# Mutating a nanobody against a PilZ domain protein

The target, a PilZ domain-containing protein from Desulfoluna: MTTKDRDGTVAKRAYDRKLCFFTDVDYALSEGVYSDPIRDISVGGVFIESENGPPTGERVQMLFSDYSGVDLVKLSGDVVRRGGNGFAVRFMCENTTELNKLKSYINSL

The starting binder, a 115-residue nanobody (VHH): QVQLQESGGGLVQAGGSLRLSCAASGSISGIVLMTWYRQAPGKQREWVATMKLSGKRGYASSVEGRFTLSRDNAKNTVYLQMNSLKPEDTAVYYCNLEDFTDDYWGQGTQVTVSS

Co-folded model of the target and the binder:
Amino acid sequence: MTTKDRDGTVAKRAYDRKLCFFTDVDYALSEGVYSDPIRDISVGGVFIESENGPPTGERVQMLFSDYSGVDLVKLSGDVVRRGGNGFAVRFMCENTTELNKLKSYINSL
Amino acid sequence: QVQLQESGGGLVQAGGSLRLSCAASGSISGIVLMTWYRQAPGKQREWVATMKLSGKRGYASSVEGRFTLSRDNAKNTVYLQMNSLKPEDTAVYYCNLEDFTDDYWGQGTQVTVSS
Repeated sequence: MTTKDRDGTVAKRAYDRKLCFFTDVDYALSEGVYSDPIRDISVGGVFIESENGPPTGERVQMLFSDYSGVDLVKLSGDVVRRGGNGFAVRFMCENTTELNKLKSYINSL
Repeated sequence: QVQLQESGGGLVQAGGSLRLSCAASGSISGIVLMTWYRQAPGKQREWVATMKLSGKRGYASSVEGRFTLSRDNAKNTVYLQMNSLKPEDTAVYYCNLEDFTDDYWGQGTQVTVSS
């Protein structure tokens, strides 16, 4: 995810990304429910691999689980970029509890 | 919205088999995770197995190769086939279903494996 600094220049990502191998996310769009691999994830967002990503601005409900039963994270987010073989979602973490669960999930990867 | 009832527990000799069922009061087609947990007396609840909407399944190492998850959407039921049961499999088994907003739990079913 690319963001601009307060001075208008294109900056590096706001959060460190963790590259993911063999990890999927389950997610819902207005049309249905999908499961796709994730390329990378940070506390601020995720890149989901997909041949046909939803349009920018679409709300996405997501469920992250390693299906080992240890960590489960439910988050909403908005599609902020489409490109390559997927799309980027910016997370909407509503409270500290959600953020801590997300950090724990990312660390377990 | 969804209510769950586990069944199929009971007393069985070591080496035996049981099939646990988790029957839902409504459609399970919107459920993205289907998980079995178990809890033995004096121990923390432990994860047994999870099936994702994608069809991917994961199992705890203690049960892999012996337990199999499945579902039947027409019957709104999730199953745990338990083979080659051991005394250490003795526990109350709980079904948990997750959608994107809520989770649903059954009341549990007792499995007792005698030596």

The site comprised target strand residues, including the acids D24 and D26, hydrophobic V33 and L63, and basic K74, together with the loop from D66 to V70. Numbering is sequential along each chain and follows no antibody scheme.

All structures and binding changes here were predicted by computation, not observed. Each mutant was built on the working design, the best so far, and replaced it only if predicted to bind better.

## 1. V32K and E98F

In the binder's CDR1, V32 lay against target D26 and L63. In CDR3, E98 touched target L72 and formed a salt bridge with K74. The modeled complex suggested that V32K with E98F loosened binding.

The binder shifted, K32 found no lasting partner, and F98 merely rested against target K74. Binder K52 also lost its salt bridge to target D26. Giving up two charge pairs probably outweighed the extra contacts made by framework W47.

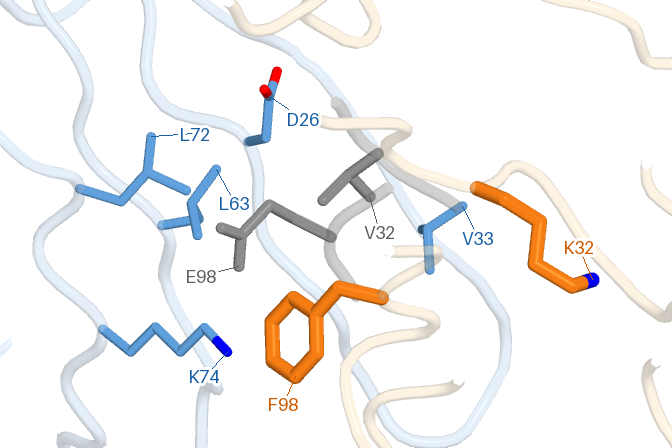
E98F and V32K beside target D26, L63 and K74, with old side chains gray, new ones orange and target residues blue. Here and below, any dashes link polar atoms that lie close in one sampled model; the discussion ignores those that don't recur across predictions.

## 2. L33P and D102T

Binder L33, in CDR1, nestled against target L63, S65 and L72, while D102, in CDR3, made a backbone hydrogen bond with target K74. For L33P with D102T, predicted binding worsened sharply.

No reliable complex emerged. Proline restricts the backbone and lacks an amide hydrogen, so it may have distorted CDR1, although D102T could also have contributed.

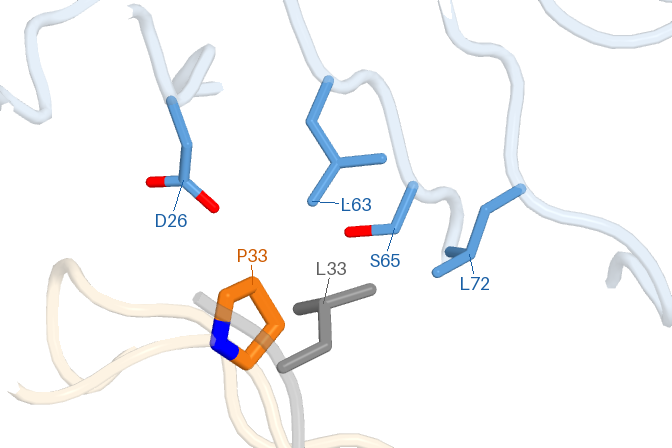
L33P near target L63, S65 and L72.

## 3. L33Y and S54M

Binder L33 contacted target L63, S65 and L72, and S54, in CDR2, only grazed target S35. With L33Y and S54M, the modeled binder appeared to bind less tightly.

Y33 kept those neighbors and added a hydrogen bond to target D26, M54 settled against target S35, and framework Y37 bonded to the target G69 backbone. These gains did not explain the decline.

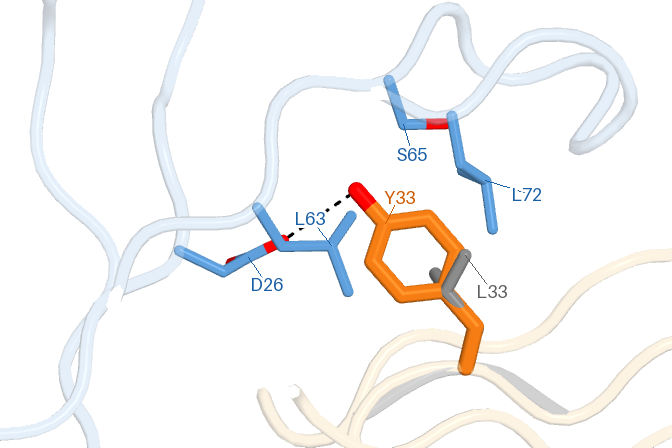
L33Y among target D26, L63, S65 and L72, with the old binder laid onto the new pose.

## 4. R57E and E98D

Binder R57, in CDR2, scarcely reached target Y67, while E98 touched target L72 and paired with K74. The R57E/E98D mutant, modeled with the target, was seemingly a stronger binder, and it became the working design.

The shorter D98 left target L72 but lay against K74 and kept the salt bridge. E57 remained peripheral. Aspartate may have held the lysine with less flexibility to lose, but neither mutation was tested alone.

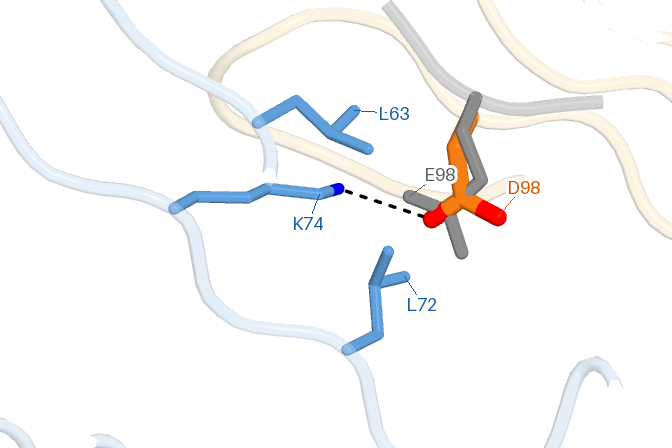
E98D beside target L63, L72 and K74.

## 5. L33Y and D99E

Binder L33 sat on target L63, S65 and L72, and D99, in CDR3, made a backbone hydrogen bond with target K74. When L33Y and D99E were introduced, predicted binding fell steeply.

The binder had no dependable placement. Y33 had still allowed a complex in mutant 3, which cast suspicion on the longer acid at 99, though the backgrounds differed.

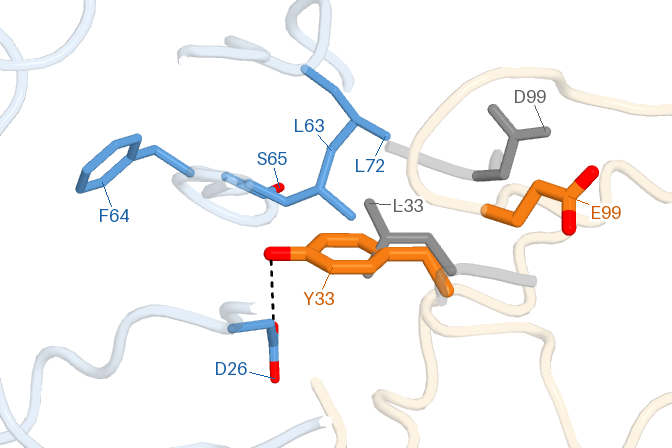
L33Y and D99E, shown with target D26, L63, S65 and L72.

## 6. K52R and G58P

In the binder's CDR2, K52 formed a salt bridge with target D26, and G58 just brushed target Y67. The model suggested that K52R with G58P tightened binding, so both were carried forward.

R52 kept the bridge and hydrogen-bonded to target S65 and the backbone of D66 and Y67. P58 lay against target Y67 and S68. Binder T50 gained a bond to the target S68 backbone, and L33 traded target L72 for G69. Arginine's several hydrogen-bond donors and proline's rigid ring plausibly improved the fit to this target loop.

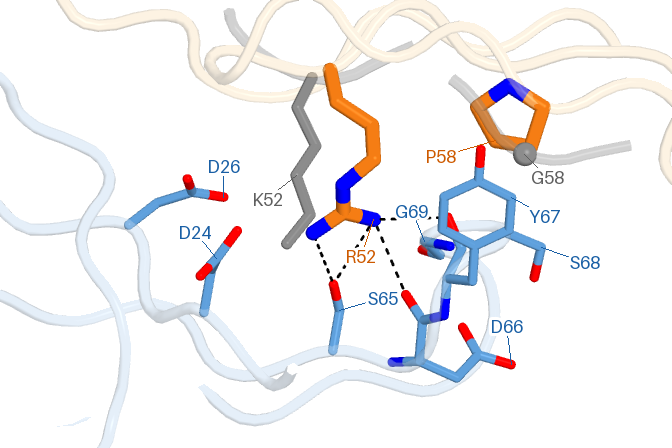
K52R and G58P with target D26 and the loop around Y67 and S68.

## 7. P58V and D99S

Binder P58 rested on target Y67 and S68, and D99 had its backbone hydrogen bond with target K74. For P58V with D99S, computed binding became much worse.

S99 preserved that bond, but V58 touched only target Y67. The binder moved, and its T50 lost the bond to target S68. Removing proline may have loosened the hold on the loop, and removing an acid near K74 may have added to the cost.

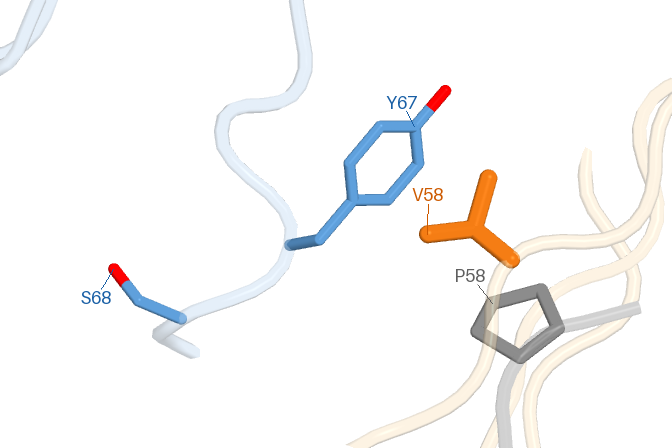
P58V beside target Y67 and S68.

## 8. D99W and F100K

Binder D99 bonded with target K74, and its CDR3 neighbor F100 lay across target D26, Y27, A28, V33, Q61, M62 and L63. With D99W and F100K, the binder was predicted to bind far less tightly.

No credible complex formed. Burying lysine's charge on this partly hydrophobic patch was probably costly, and the bulky W99 may have disturbed CDR3.

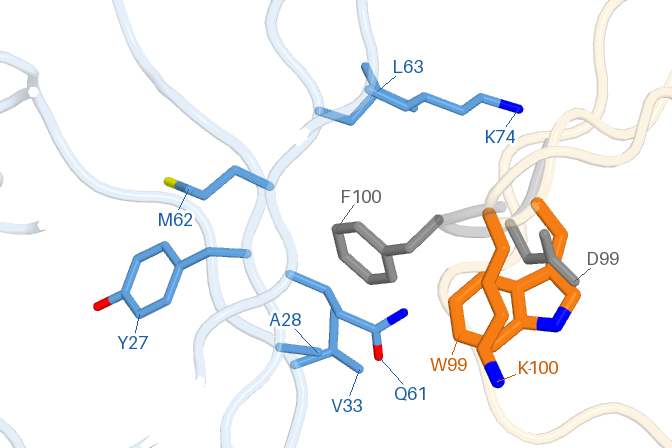
F100K and D99W near target A28, V33, L63 and K74, with the mutant laid onto the earlier pose.

## 9. V32A and M34S

In the binder's CDR1, V32 touched target D26 and L63, whereas M34 had no consistent target partner. The V32A/M34S mutant emerged from modeling as a stronger binder and became the working design.

A32 touched only target D26, and S34 stayed out of contact. Binder W47 gained a hydrogen bond to the target S68 backbone, while R52 lost its bridge to target D26. Smaller side chains may have let the binder settle toward the loop, but the contacts gave no clear explanation.

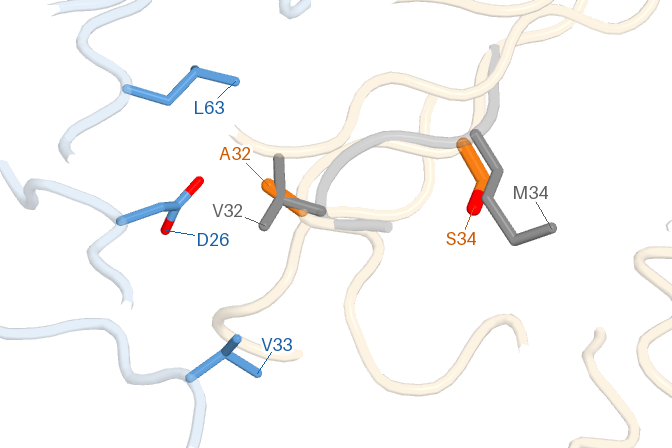
V32A and M34S, shown with target D26, V33 and L63.

## 10. A32Q and L53G

Binder A32 touched target D26, and L53, in CDR2, covered target D26, V33, Y34 and S35. Once A32Q and L53G were introduced, computed binding declined drastically.

The model could not place the binder with confidence. Glycine removed a whole hydrophobic side chain from the strand surface, and glutamine may have crowded position 32.

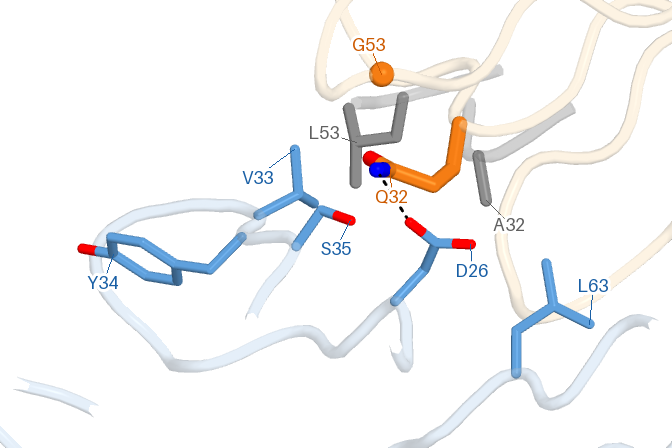
L53G and A32Q near target D26, V33, Y34 and S35.

## 11. R52K and F100M

Binder R52 hydrogen-bonded to target S65, D66 and Y67, while F100 occupied the patch around target A28, V33 and L63. The modeled complex suggested that R52K with F100M left binding about the same, so the working design stood.

K52 made the same hydrogen bonds, which therefore did not require arginine. M100 covered most of the patch and made a backbone hydrogen bond with target Q61. Keeping one side chain positive and the other hydrophobic apparently sufficed.

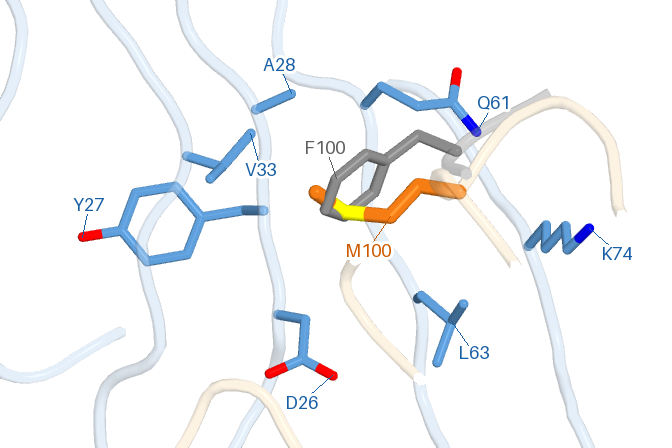
F100M against target Y27, A28, V33, Q61 and L63.

## 12. L53V and T101S

Binder L53 lay on target D26 and V33 through S35, and T101, in CDR3, only skimmed target Q61 and K74. For L53V with T101S, predicted binding worsened.

V53 kept the same neighbors, and S101 hydrogen-bonded to target Q61. Binder R52 regained target D26 but stopped leaning on Y67, and A32 lost its target contact. These exchanges offered no obvious cause.

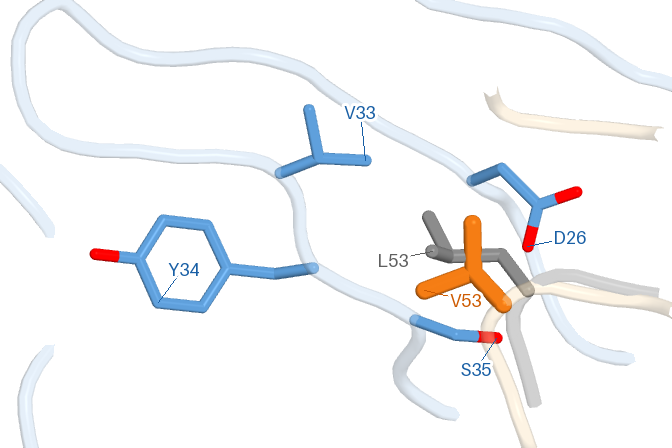
L53V beside target D26, V33, Y34 and S35.

## 13. L53V and D98N

Binder L53 covered the same strand surface, and D98 formed the salt bridge with target K74. With L53V and D98N, the modeled binder appeared to bind about as tightly, and neither was kept.

V53 lost target Y34, N98 hydrogen-bonded to target K74, and binder R52 again paired with target D26. A neutral polar partner for K74 thus seemed adequate. The result also hinted that T101S had hurt mutant 12, unless D98N offset a cost of valine here.

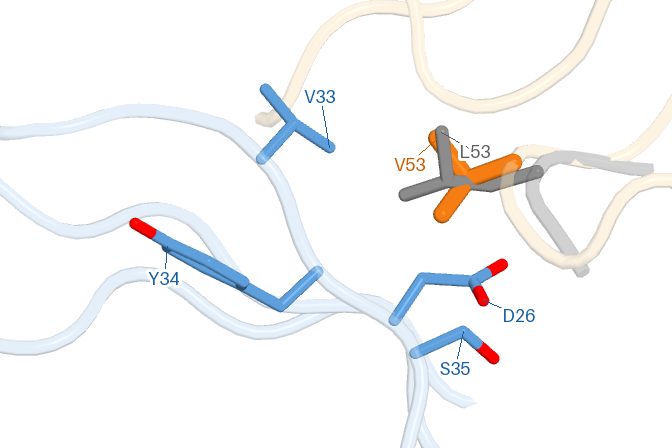
L53V with target D26, V33, Y34 and S35.

## 14. P58A and D103S

Binder P58 rested on target Y67, while D103, in CDR3, was only marginally in reach of target K74. The P58A/D103S mutant was, in the model, a weaker binder.

A58 still touched target Y67, but binder K56 no longer did, and S103 remained at the margin. A more flexible CDR2, or less negative charge near target K74, could have been responsible.

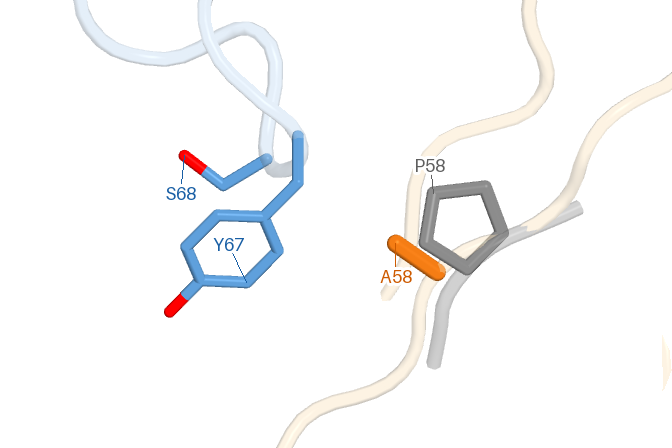
P58A beside target Y67 and S68.

## 15. R52D and D99Q

Binder R52 bonded to target S65 and the backbone of D66 and Y67, and D99 made its backbone bond with target K74. When R52D and D99Q were introduced, predicted binding dropped severely.

No trustworthy complex resulted. Aspartate could not donate those hydrogen bonds and was probably repelled by target D26, though D99Q may have shared the blame.

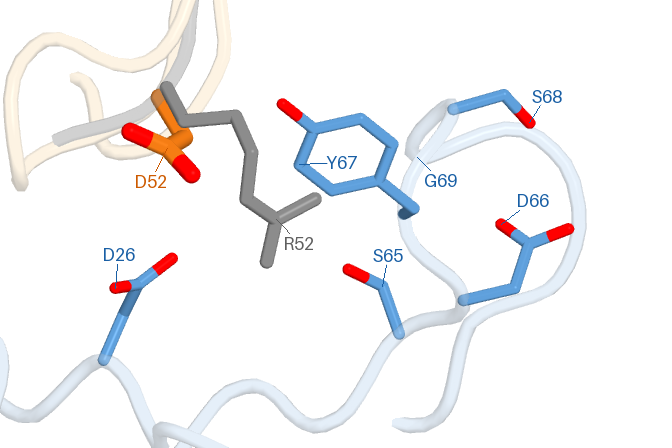
R52D near target D26, S65, D66 and Y67, with the mutant laid onto the earlier pose.

## 16. G30F and P58V

Binder G30, in CDR1, lay at the fringe of target V33, and P58 sat against target Y67. The model suggested that G30F with P58V loosened binding greatly.

F30 met target V33 and V58 kept Y67, but binder A32, Y37 and W47 lost interactions with target D26, V70 and S68, respectively. As in mutant 7, valine at 58 accompanied a lost bond to S68, suggesting that proline helped align the binder with the loop.

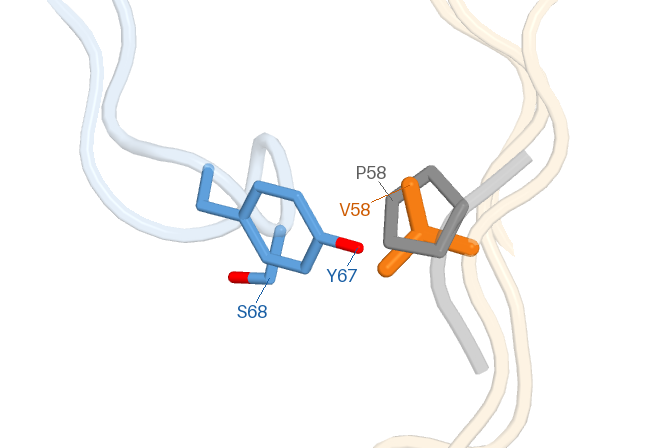
P58V next to target Y67 and S68.

## 17. R52Q and F100Y

Binder R52 held the target segment from S65 to Y67, and F100 filled the patch around target A28, V33 and L63. For R52Q with F100Y, computed binding was far worse.

The binder found no convincing position. Glutamine removed the positive charge near target D26, and tyrosine's hydroxyl may have been hard to bury. Their effects could not be separated.

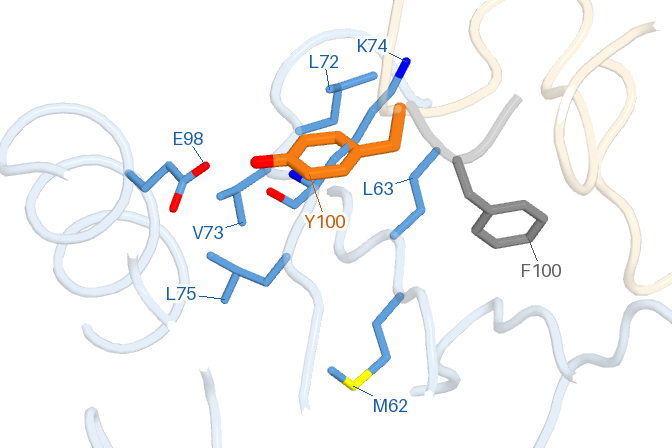
F100Y with target M62, L63, L72 and K74, with the mutant laid onto the earlier pose.

## What this target wants from a binder

The best design overall was mutant 9, carrying V32A, M34S, K52R, R57E, G58P and E98D. It had a confidently modeled interface and was predicted to bind far better than the starting nanobody.

Its sequence: QVQLQESGGGLVQAGGSLRLSCAASGSISGIALSTWYRQAPGKQREWVATMRLSGKEPYASSVEGRFTLSRDNAKNTVYLQMNSLKPEDTAVYYCNLDDFTDDYWGQGTQVTVSS

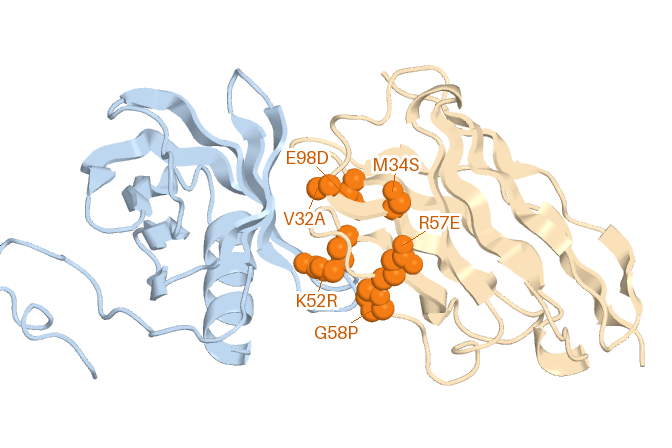
The final complex, with the target pale blue, the binder pale orange and side chains that differ from the start as orange spheres.

Because mutations came in pairs, single-position preferences remained inferences. On the target strands, the predictions favored hydrophobic binder side chains: phenylalanine or methionine at 100, leucine at 33, and leucine or possibly valine at 53. Alanine suited position 32, alongside serine at 34.

At the target loop, they favored a positive hydrogen-bond donor at binder position 52 and proline at 58, supported by Y37, W47 and T50. Binder K56 paired with target D24. Target K74 was best met by aspartate or asparagine at binder position 98, with D99 and D102 supplying backbone hydrogen bonds.

The predictions argued against replacing D99 or P58, removing the positive charge at 52, placing long polar side chains at 32, proline or tyrosine at 33, glycine at 53, or lysine or tyrosine at 100.